# Fitting a nanobody to a FeoA-like domain

This site on the ferrous iron transporter FeoA-like domain-containing protein of an Actinomycetes bacterium mixes charged side chains with small nonpolar ones and exposed backbone. A binder must cover the nonpolar surface while compensating the polar groups for any water it displaces.

Target sequence: MVARIDERLGHPDRCPHGWPVDPEVEKAENRDLAPLSALEPGARATIVRLAEHDGDLLHWFYDQDLVPGREIEVRETQPAAGQVTVKLNGHERAIGEKAADGLFVRQTA

Starting nanobody: QVQLQQSGGGLVQAGGSLRLSCAASGRTKRVYAIGWFRQAPGKEREFVGGIKRRMGTTTYADSVRGRFTISRDDAKATVYLQMNSLKPEDTAVYYCATDLGGTPYLPEEDMDIWGQGTQVTVSS

Folding the sequences together gives this model.
Amino acid sequence: MVARIDERLGHPDRCPHGWPVDPEVEKAENRDLAPLSALEPGARATIVRLAEHDGDLLHWFYDQDLVPGREIEVRETQPAAGQVTVKLNGHERAIGEKAADGLFVRQTA
Amino acid sequence: QVQLQQSGGGLVQAGGSLRLSCAASGRTKRVYAIGWFRQAPGKEREFVGGIKRRMGTTTYADSVRGRFTISRDDAKATVYLQMNSLKPEDTAVYYCATDLGGTPYLPEEDMDIWGQGTQVTVSS
């Protein structure tokens, strides 16, 4: 029974929200990531990890399709409004600075 | 490598002002936010305030809000702490710090790189 359940779930090397299960892998990866809020307009990135400290924010990320593996582009930043305008799945939307702080991305361009 | 070099500080009368500087060198594009901390004699180090480089957002501890202002000069990779209306209880060693892991939250336990510290003494 345990072996069948484990086989069905697989042996994931990452938690569902993108964090490596191996601490050494996590530590090495940290060097390549940045919060989305730190990127310049025009930057393109892949979402790698989601902040887990706020369950409501995490739920909102999934509702907005802001999930690990998605390609995202920073279109504009509005510091006075505390917002970042992004392009995701071909559509633009504004997200708050708090949300952008919790999207850890690898910049691809 | 990132290094933080501090300058400013010294002795000032209560009610006076000082400006501290924190200049980053090395791989400065990895510095996403800078925090200021202070440690008075016999006390634990405490957060004073911080600034995010890209968004420019500042935060301040309640004890300094309205008296201290953080600003930046991106061309010089330098952050400033302007301290006005100084009180004797502001006497401390002040440190700037950053987290190379890229988090903008600035908790003390996550800070990887620290400046050397500068003494601020406010006399009554």
């Amino acid at each position: 029974m345990v072996a069948r359940i484990d086989e069905r779930l697989g042996h994931p090397d990452r938690c569902p929200h993108g964090w490596p299960v191996d601490p050494e892998v996590e530590k090495a990866e940290n060097r390549d990531l940045a919060p989305l809020s730190a990127l310049e307009p025009g930057a393109r990135a892949t979402i790698v990890r989601l902040a887990e400290h706020d369950g409501d924010l995490l739920h909102w990320f999934y509702d907005q399709d802001l999930v690990p593996g998605r390609e995202i582009e920073v279109r504009e930043t509005q510091p006075a409004a505390g917002q970042v305008t992004v392009k995701l799945n071909g559509h633009e939307r504004a997200i708050g600075e708090k949300a952008a702080d919790g999207l850890f991305v690898r910049q691809t361009a | 490598q990132v290094q933080l070099q501090q300058s400013g500080g010294g002795l000032v009368q209560a009610g006076g002002s000082l400006r501290l500087s924190c200049a980053a060198s090395g791989r400065t594009k990895r510095v996403y936010a800078i925090g200021w901390f202070r440690q008075a004699p016999g006390k634990e180090r405490e957060f004073v305030g911080g600034i995010k480089r890209r968004m420019g957002t500042t935060t301040y501890a309640d004890s300094v809000r309205g008296r201290f202002t953080i600003s930046r000069d991106d061309a010089k990779a330098t952050v400033y702490l302007q301290m006005n209306s100084l009180k004797p209880e502001d006497t401390a060693v002040y440190y700037c710090a950053t987290d190379l892991g890229g988090t903008p939250y600035l908790p003390e336990e996550d800070m990887d790189i620290w400046g050397q510290g500068t003494q601020v003494t406010v006399s009554s």

All structures and effects on binding described here come from calculation, not from experiment. Numbering is sequential along each chain, rather than by antibody convention.

Initially, the binder's CDR2 makes salt bridges from K52 to target E97 and D101, and from R54 to target E40. In CDR1, Y32 covers target A34, P35 and A38, while P104 and Y105 of CDR3 meet target D101.

## 1. M55->L

M55->L is predicted to destabilize the complex severely. Methionine lies against target G82 and E97, whereas the leucine variant cannot be placed reliably. Both are hydrophobic, so the fit probably depends on methionine's slender, flexible chain.

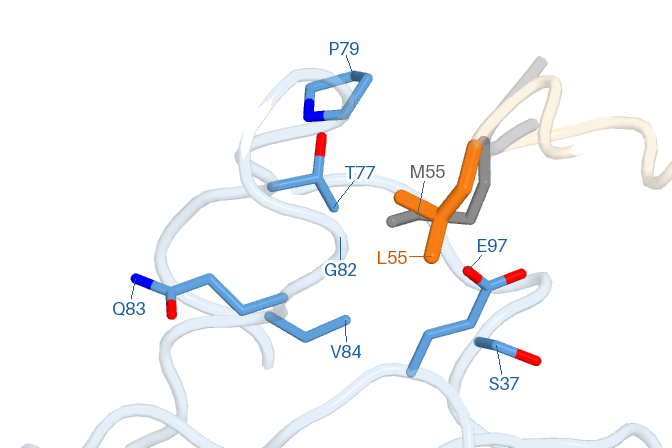
M55->L near target G82, V84 and E97, with the old side chain gray, the new one orange and target residues blue. Only one of the repeated predictions is pictured each time, with dashes for its possible hydrogen bonds; the description keeps to bonds found in a majority of the models.

## 2. R54->I/D99->N

R54->I/D99->N gives a better predicted binder and becomes the running best. Isoleucine keeps contact with target A38 and E40, and the salt bridge to E40 passes to binder R53. Position 99 has no persistent target contact in either form. Neither mutation can be credited alone.

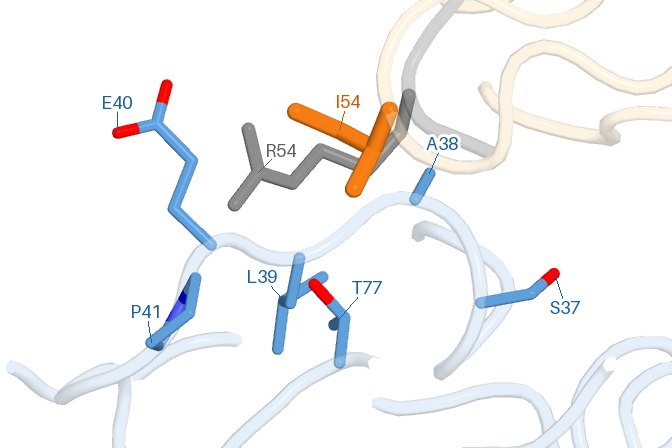
R54->I beside target A38, E40 and T77.

## 3. I34->Y

I34->Y scores about level with the running best and is not kept. Neither side chain engages the target. Binder R30 loses a hydrogen bond to the backbone of target R31, apparently at little cost.

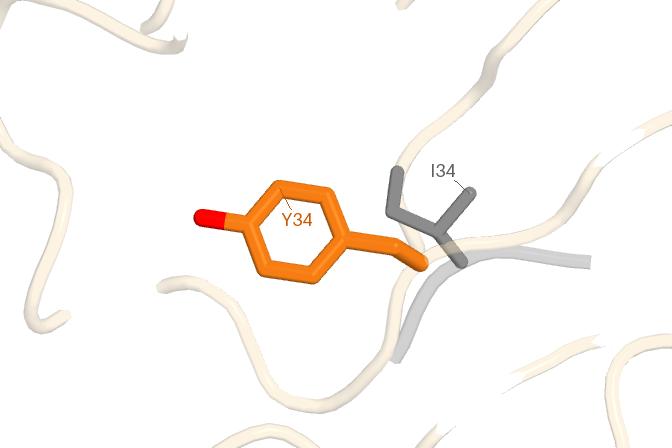
I34->Y, with no target residue near enough to draw.

## 4. T57->N

The calculation strongly disfavors T57->N. Threonine hydrogen-bonds to target E97, and with asparagine no dependable binding mode emerges. An amide can also donate a hydrogen bond, but its reach and geometry may not suit this carboxylate.

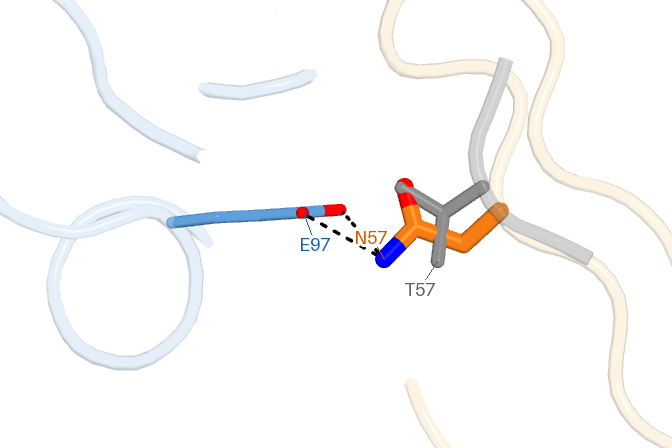
T57->N beside target E97.

## 5. I54->L/M55->R

I54->L/M55->R is expected to reduce affinity greatly. In the running best, I54 contacts target A38 and E40, and M55 contacts target G82, V84 and E97; the variant has no credible placement. Step 1 makes the loss of methionine the likelier cause, although leucine may contribute.

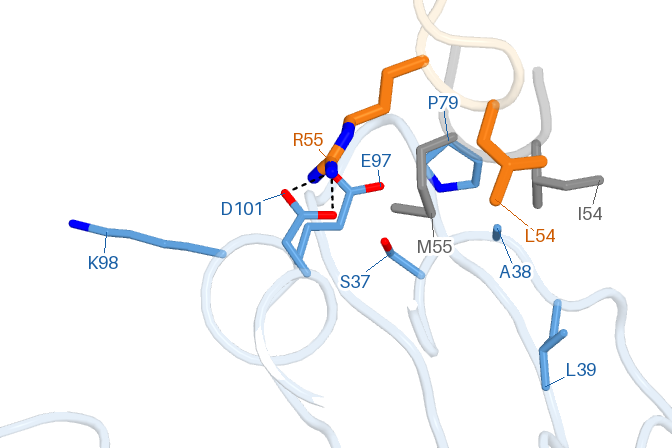
I54->L/M55->R near target A38, P79, E97 and D101.

## 6. T103->M

T103->M is predicted to stabilize the complex and is carried forward. Threonine only grazes target P35 and F104, but methionine reaches W19, N30, L33 and F104. The longer side chain plausibly buries aromatic and aliphatic surface that threonine leaves uncovered.

The surrounding CDR3 adjusts too. Binder G102 gains a main-chain hydrogen bond with target L33, and Y105 settles against target P35 and A38, while P104 leaves target P35 and D101.

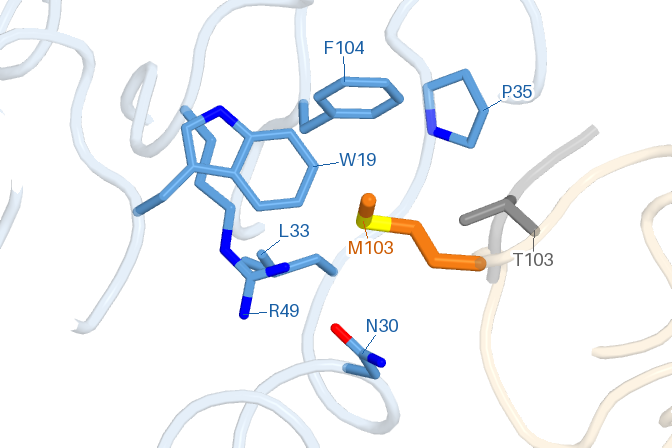
T103->M among target W19, N30, L33 and F104.

## 7. I54->R/D112->N

I54->R/D112->N scores far below the running best. Arginine retains target A38 and E40 but loses T77 and forms no salt bridge. Binder M55 also leaves T77, and Y105 cedes target P35 to binder Y32 and P104 while losing target A38. Position 112 has no lasting contact before or after, so its share is unclear.

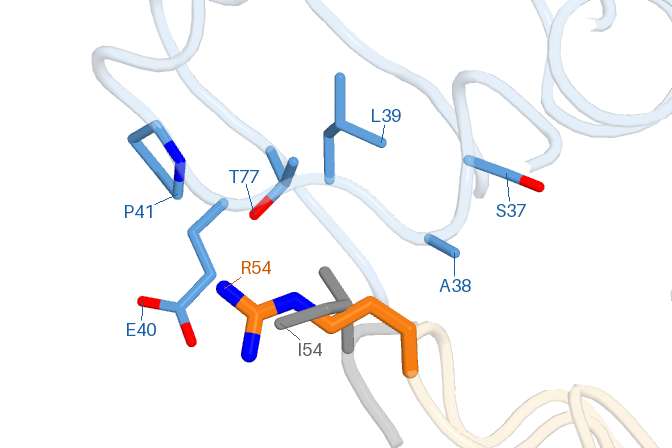
I54->R near target A38, E40 and T77.

## 8. K29->S/I54->R

K29->S/I54->R makes a much poorer predicted binder. Serine removes the salt bridge from K29 to target E40, and binder R53 loses its own. Position 54 again gives up target T77, and M55 leaves target T77 and V84. Weaker charge pairing at E40 may explain part of the decline.

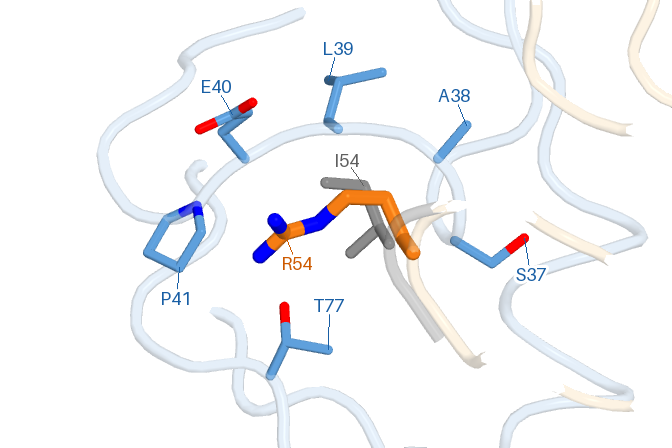
I54->R with target A38, E40 and T77.

## 9. I54->R/P104->N

I54->R/P104->N is favored by the calculation, and both mutations enter the running best. As before, R54 keeps target A38 and E40 without T77, and M55 loses T77 and V84. Neither proline nor asparagine at 104 holds a target contact, but its neighbors gain some: M103 reaches target R49 and makes a main-chain hydrogen bond with N30, and Y105 hydrogen-bonds to target S37.

Removing proline's ring may let CDR3 fit more closely. The contrast with steps 7 and 8 supports this reading, though P104->N is never tested alone.

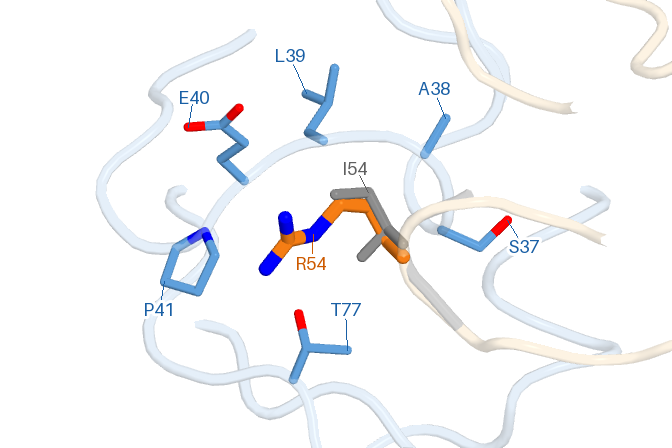
I54->R alongside target S37, A38, E40 and T77.

## 10. Y105->L/D110->G

A large drop in affinity is expected from Y105->L/D110->G. Tyrosine covers target P35 and A38 and hydrogen-bonds to S37 and the A38 backbone; leucine, with neither ring nor hydroxyl, keeps only P35. Glycine removes D110's marginal contact with target R31, and binder M103 loses its bond to target N30. Either mutation could be costly.

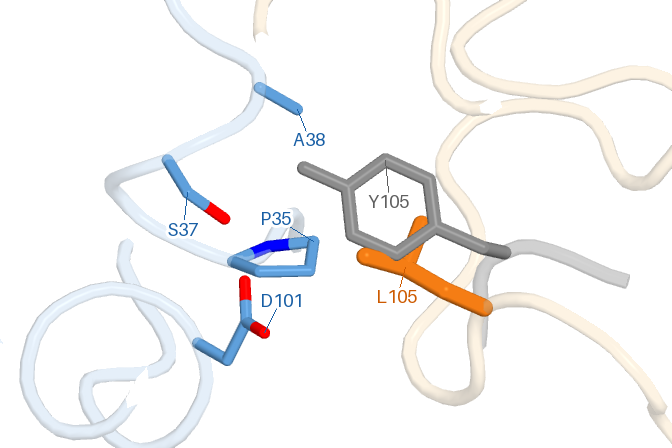
Y105->L near target P35, S37 and A38.

## 11. R53->T/D112->N

R53->T/D112->N leaves predicted affinity essentially unchanged and is not adopted. Salt bridges from R53 to target E40 and from D112 to target R31 disappear, as does G102's bond to target L33. Binder R54 now pairs with E40 and joins M55 against target T77, which may compensate.

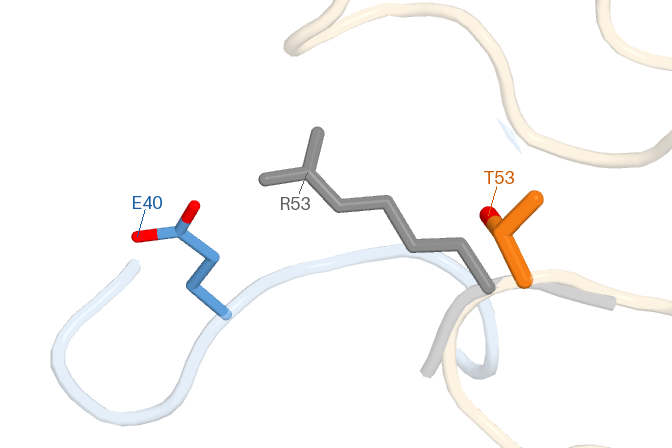
R53->T beside target E40.

## 12. D110->S

D110->S is heavily disfavored by the calculation. Aspartate merely brushes target R31 and serine makes no lasting contact, so direct interactions explain little. Binder G102 and M103 lose their main-chain bonds to target L33 and N30, suggesting that D110 supports the shape of CDR3.

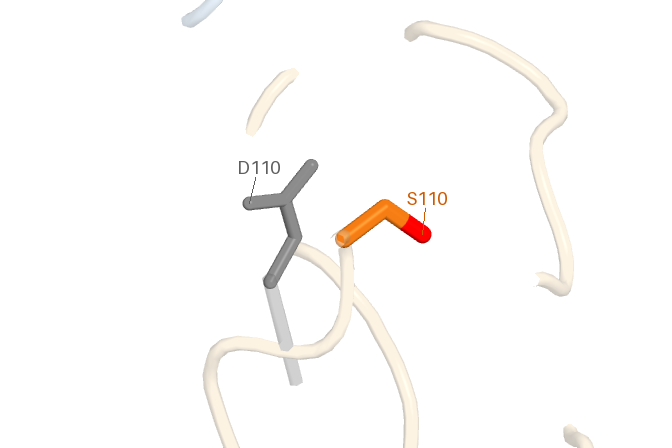
D110->S, with no target residue within drawing range.

## 13. M55->K

With M55->K, the design is a far poorer predicted binder. Methionine rests against target G82, Q83 and E97, while lysine yields no trustworthy complex despite the nearby carboxylate. Desolvating a charge may be costly here, and the leucine result suggests that shape matters too.

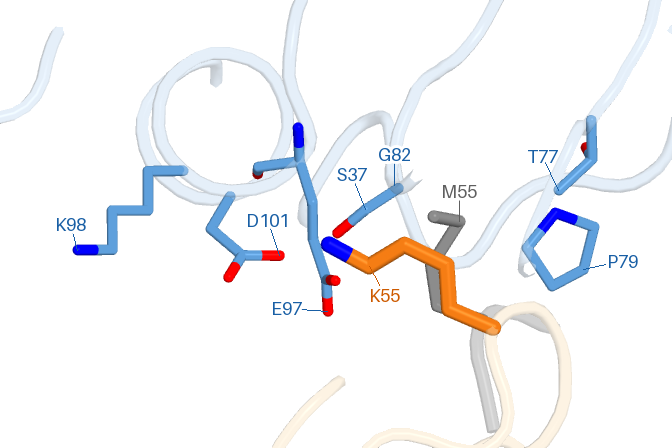
M55->K laid onto the earlier design's pose, near target G82, E97 and D101.

## 14. G101->D

G101->D is predicted to destabilize the complex markedly. Glycine skims target R31 and L33; aspartate instead meets N30. Binder M103 loses its hydrogen bond to N30, and Y105 loses its hold on target A38, although R54 gains a salt bridge to target E40. The loop may need glycine's small size or backbone freedom.

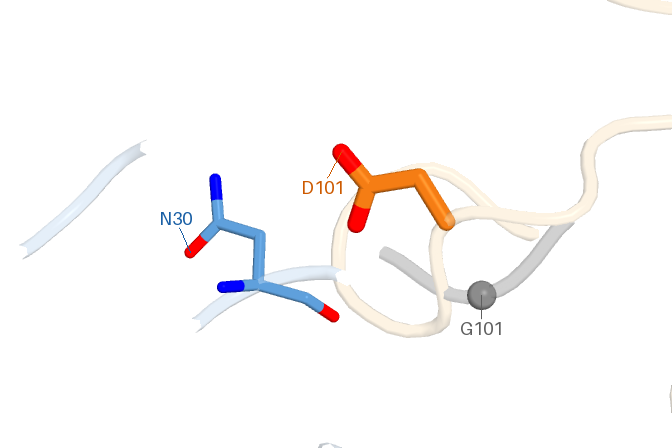
G101->D beside target N30, with the old binder laid onto the new pose.

## 15. K29->R

K29->R scores far below the running best. Lysine by now makes only glancing contact with target E40, and arginine makes none that persists. Binder M103 loses its main-chain bond to target N30, but the local contacts do not explain so large an effect.

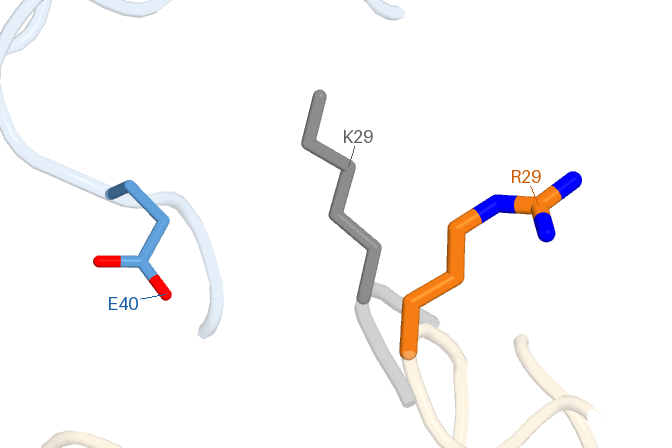
K29->R near target E40.

## 16. Y105->R/D112->N

Y105->R/D112->N is expected to reduce affinity sharply. It replaces both the tyrosine that engages target P35, S37 and A38 and the aspartate paired with target R31, and no reliable arrangement results. Since D112->N is tolerated in step 11, albeit with a different partner, suspicion falls mainly on losing tyrosine.

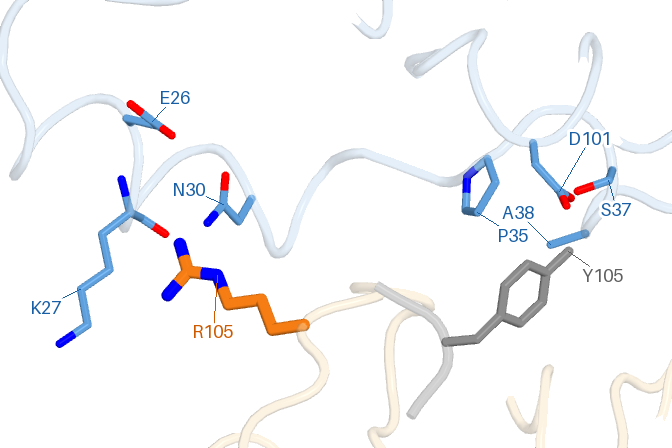
Y105->R laid onto the earlier design's pose, near target P35, S37 and A38.

## What the target asks of a binder

The best design comes from step 9 and is a far better predicted binder than the start, with a confidently modelled interface. It carries D99->N/T103->M/P104->N, with position 54 back to arginine.

Final nanobody: QVQLQQSGGGLVQAGGSLRLSCAASGRTKRVYAIGWFRQAPGKEREFVGGIKRRMGTTTYADSVRGRFTISRDDAKATVYLQMNSLKPEDTAVYYCATNLGGMNYLPEEDMDIWGQGTQVTVSS

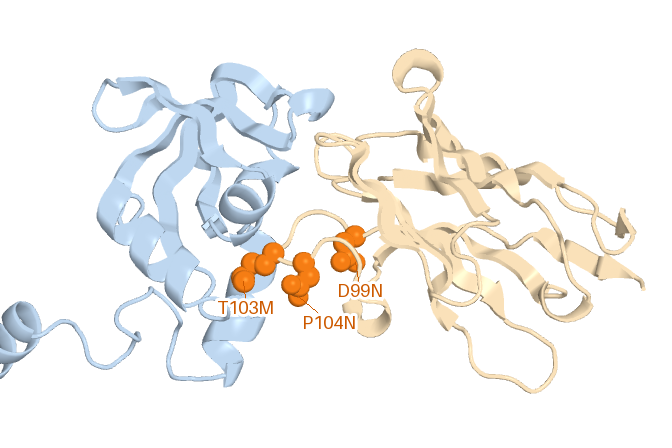
The final complex, with the target pale blue, the binder pale orange and side chains that differ from the start as orange spheres.

In CDR2, the predictions favor a flexible, uncharged methionine at 55 against target G82, Q83 and E97, and a threonine hydroxyl at 57 for E97. Binder K52, never varied, pairs with target E97 and D101. Target E40 appears to want a positive partner, which either R53 or R54 can supply.

In CDR3, they favor a long nonpolar side chain at 103 for target W19, L33 and F104, and tyrosine at 105 for target P35, S37 and A38. Main-chain bonds to target N30 and L33 accompany a loop with glycine at 101, asparagine at 104 and aspartate at 110.

The calculations argue against leucine or a positive charge at 55, asparagine at 57 and arginine at 29. They also caution against treating weakly contacting residues such as G101 and D110 as free to change, since these may position the neighbors that carry the interface.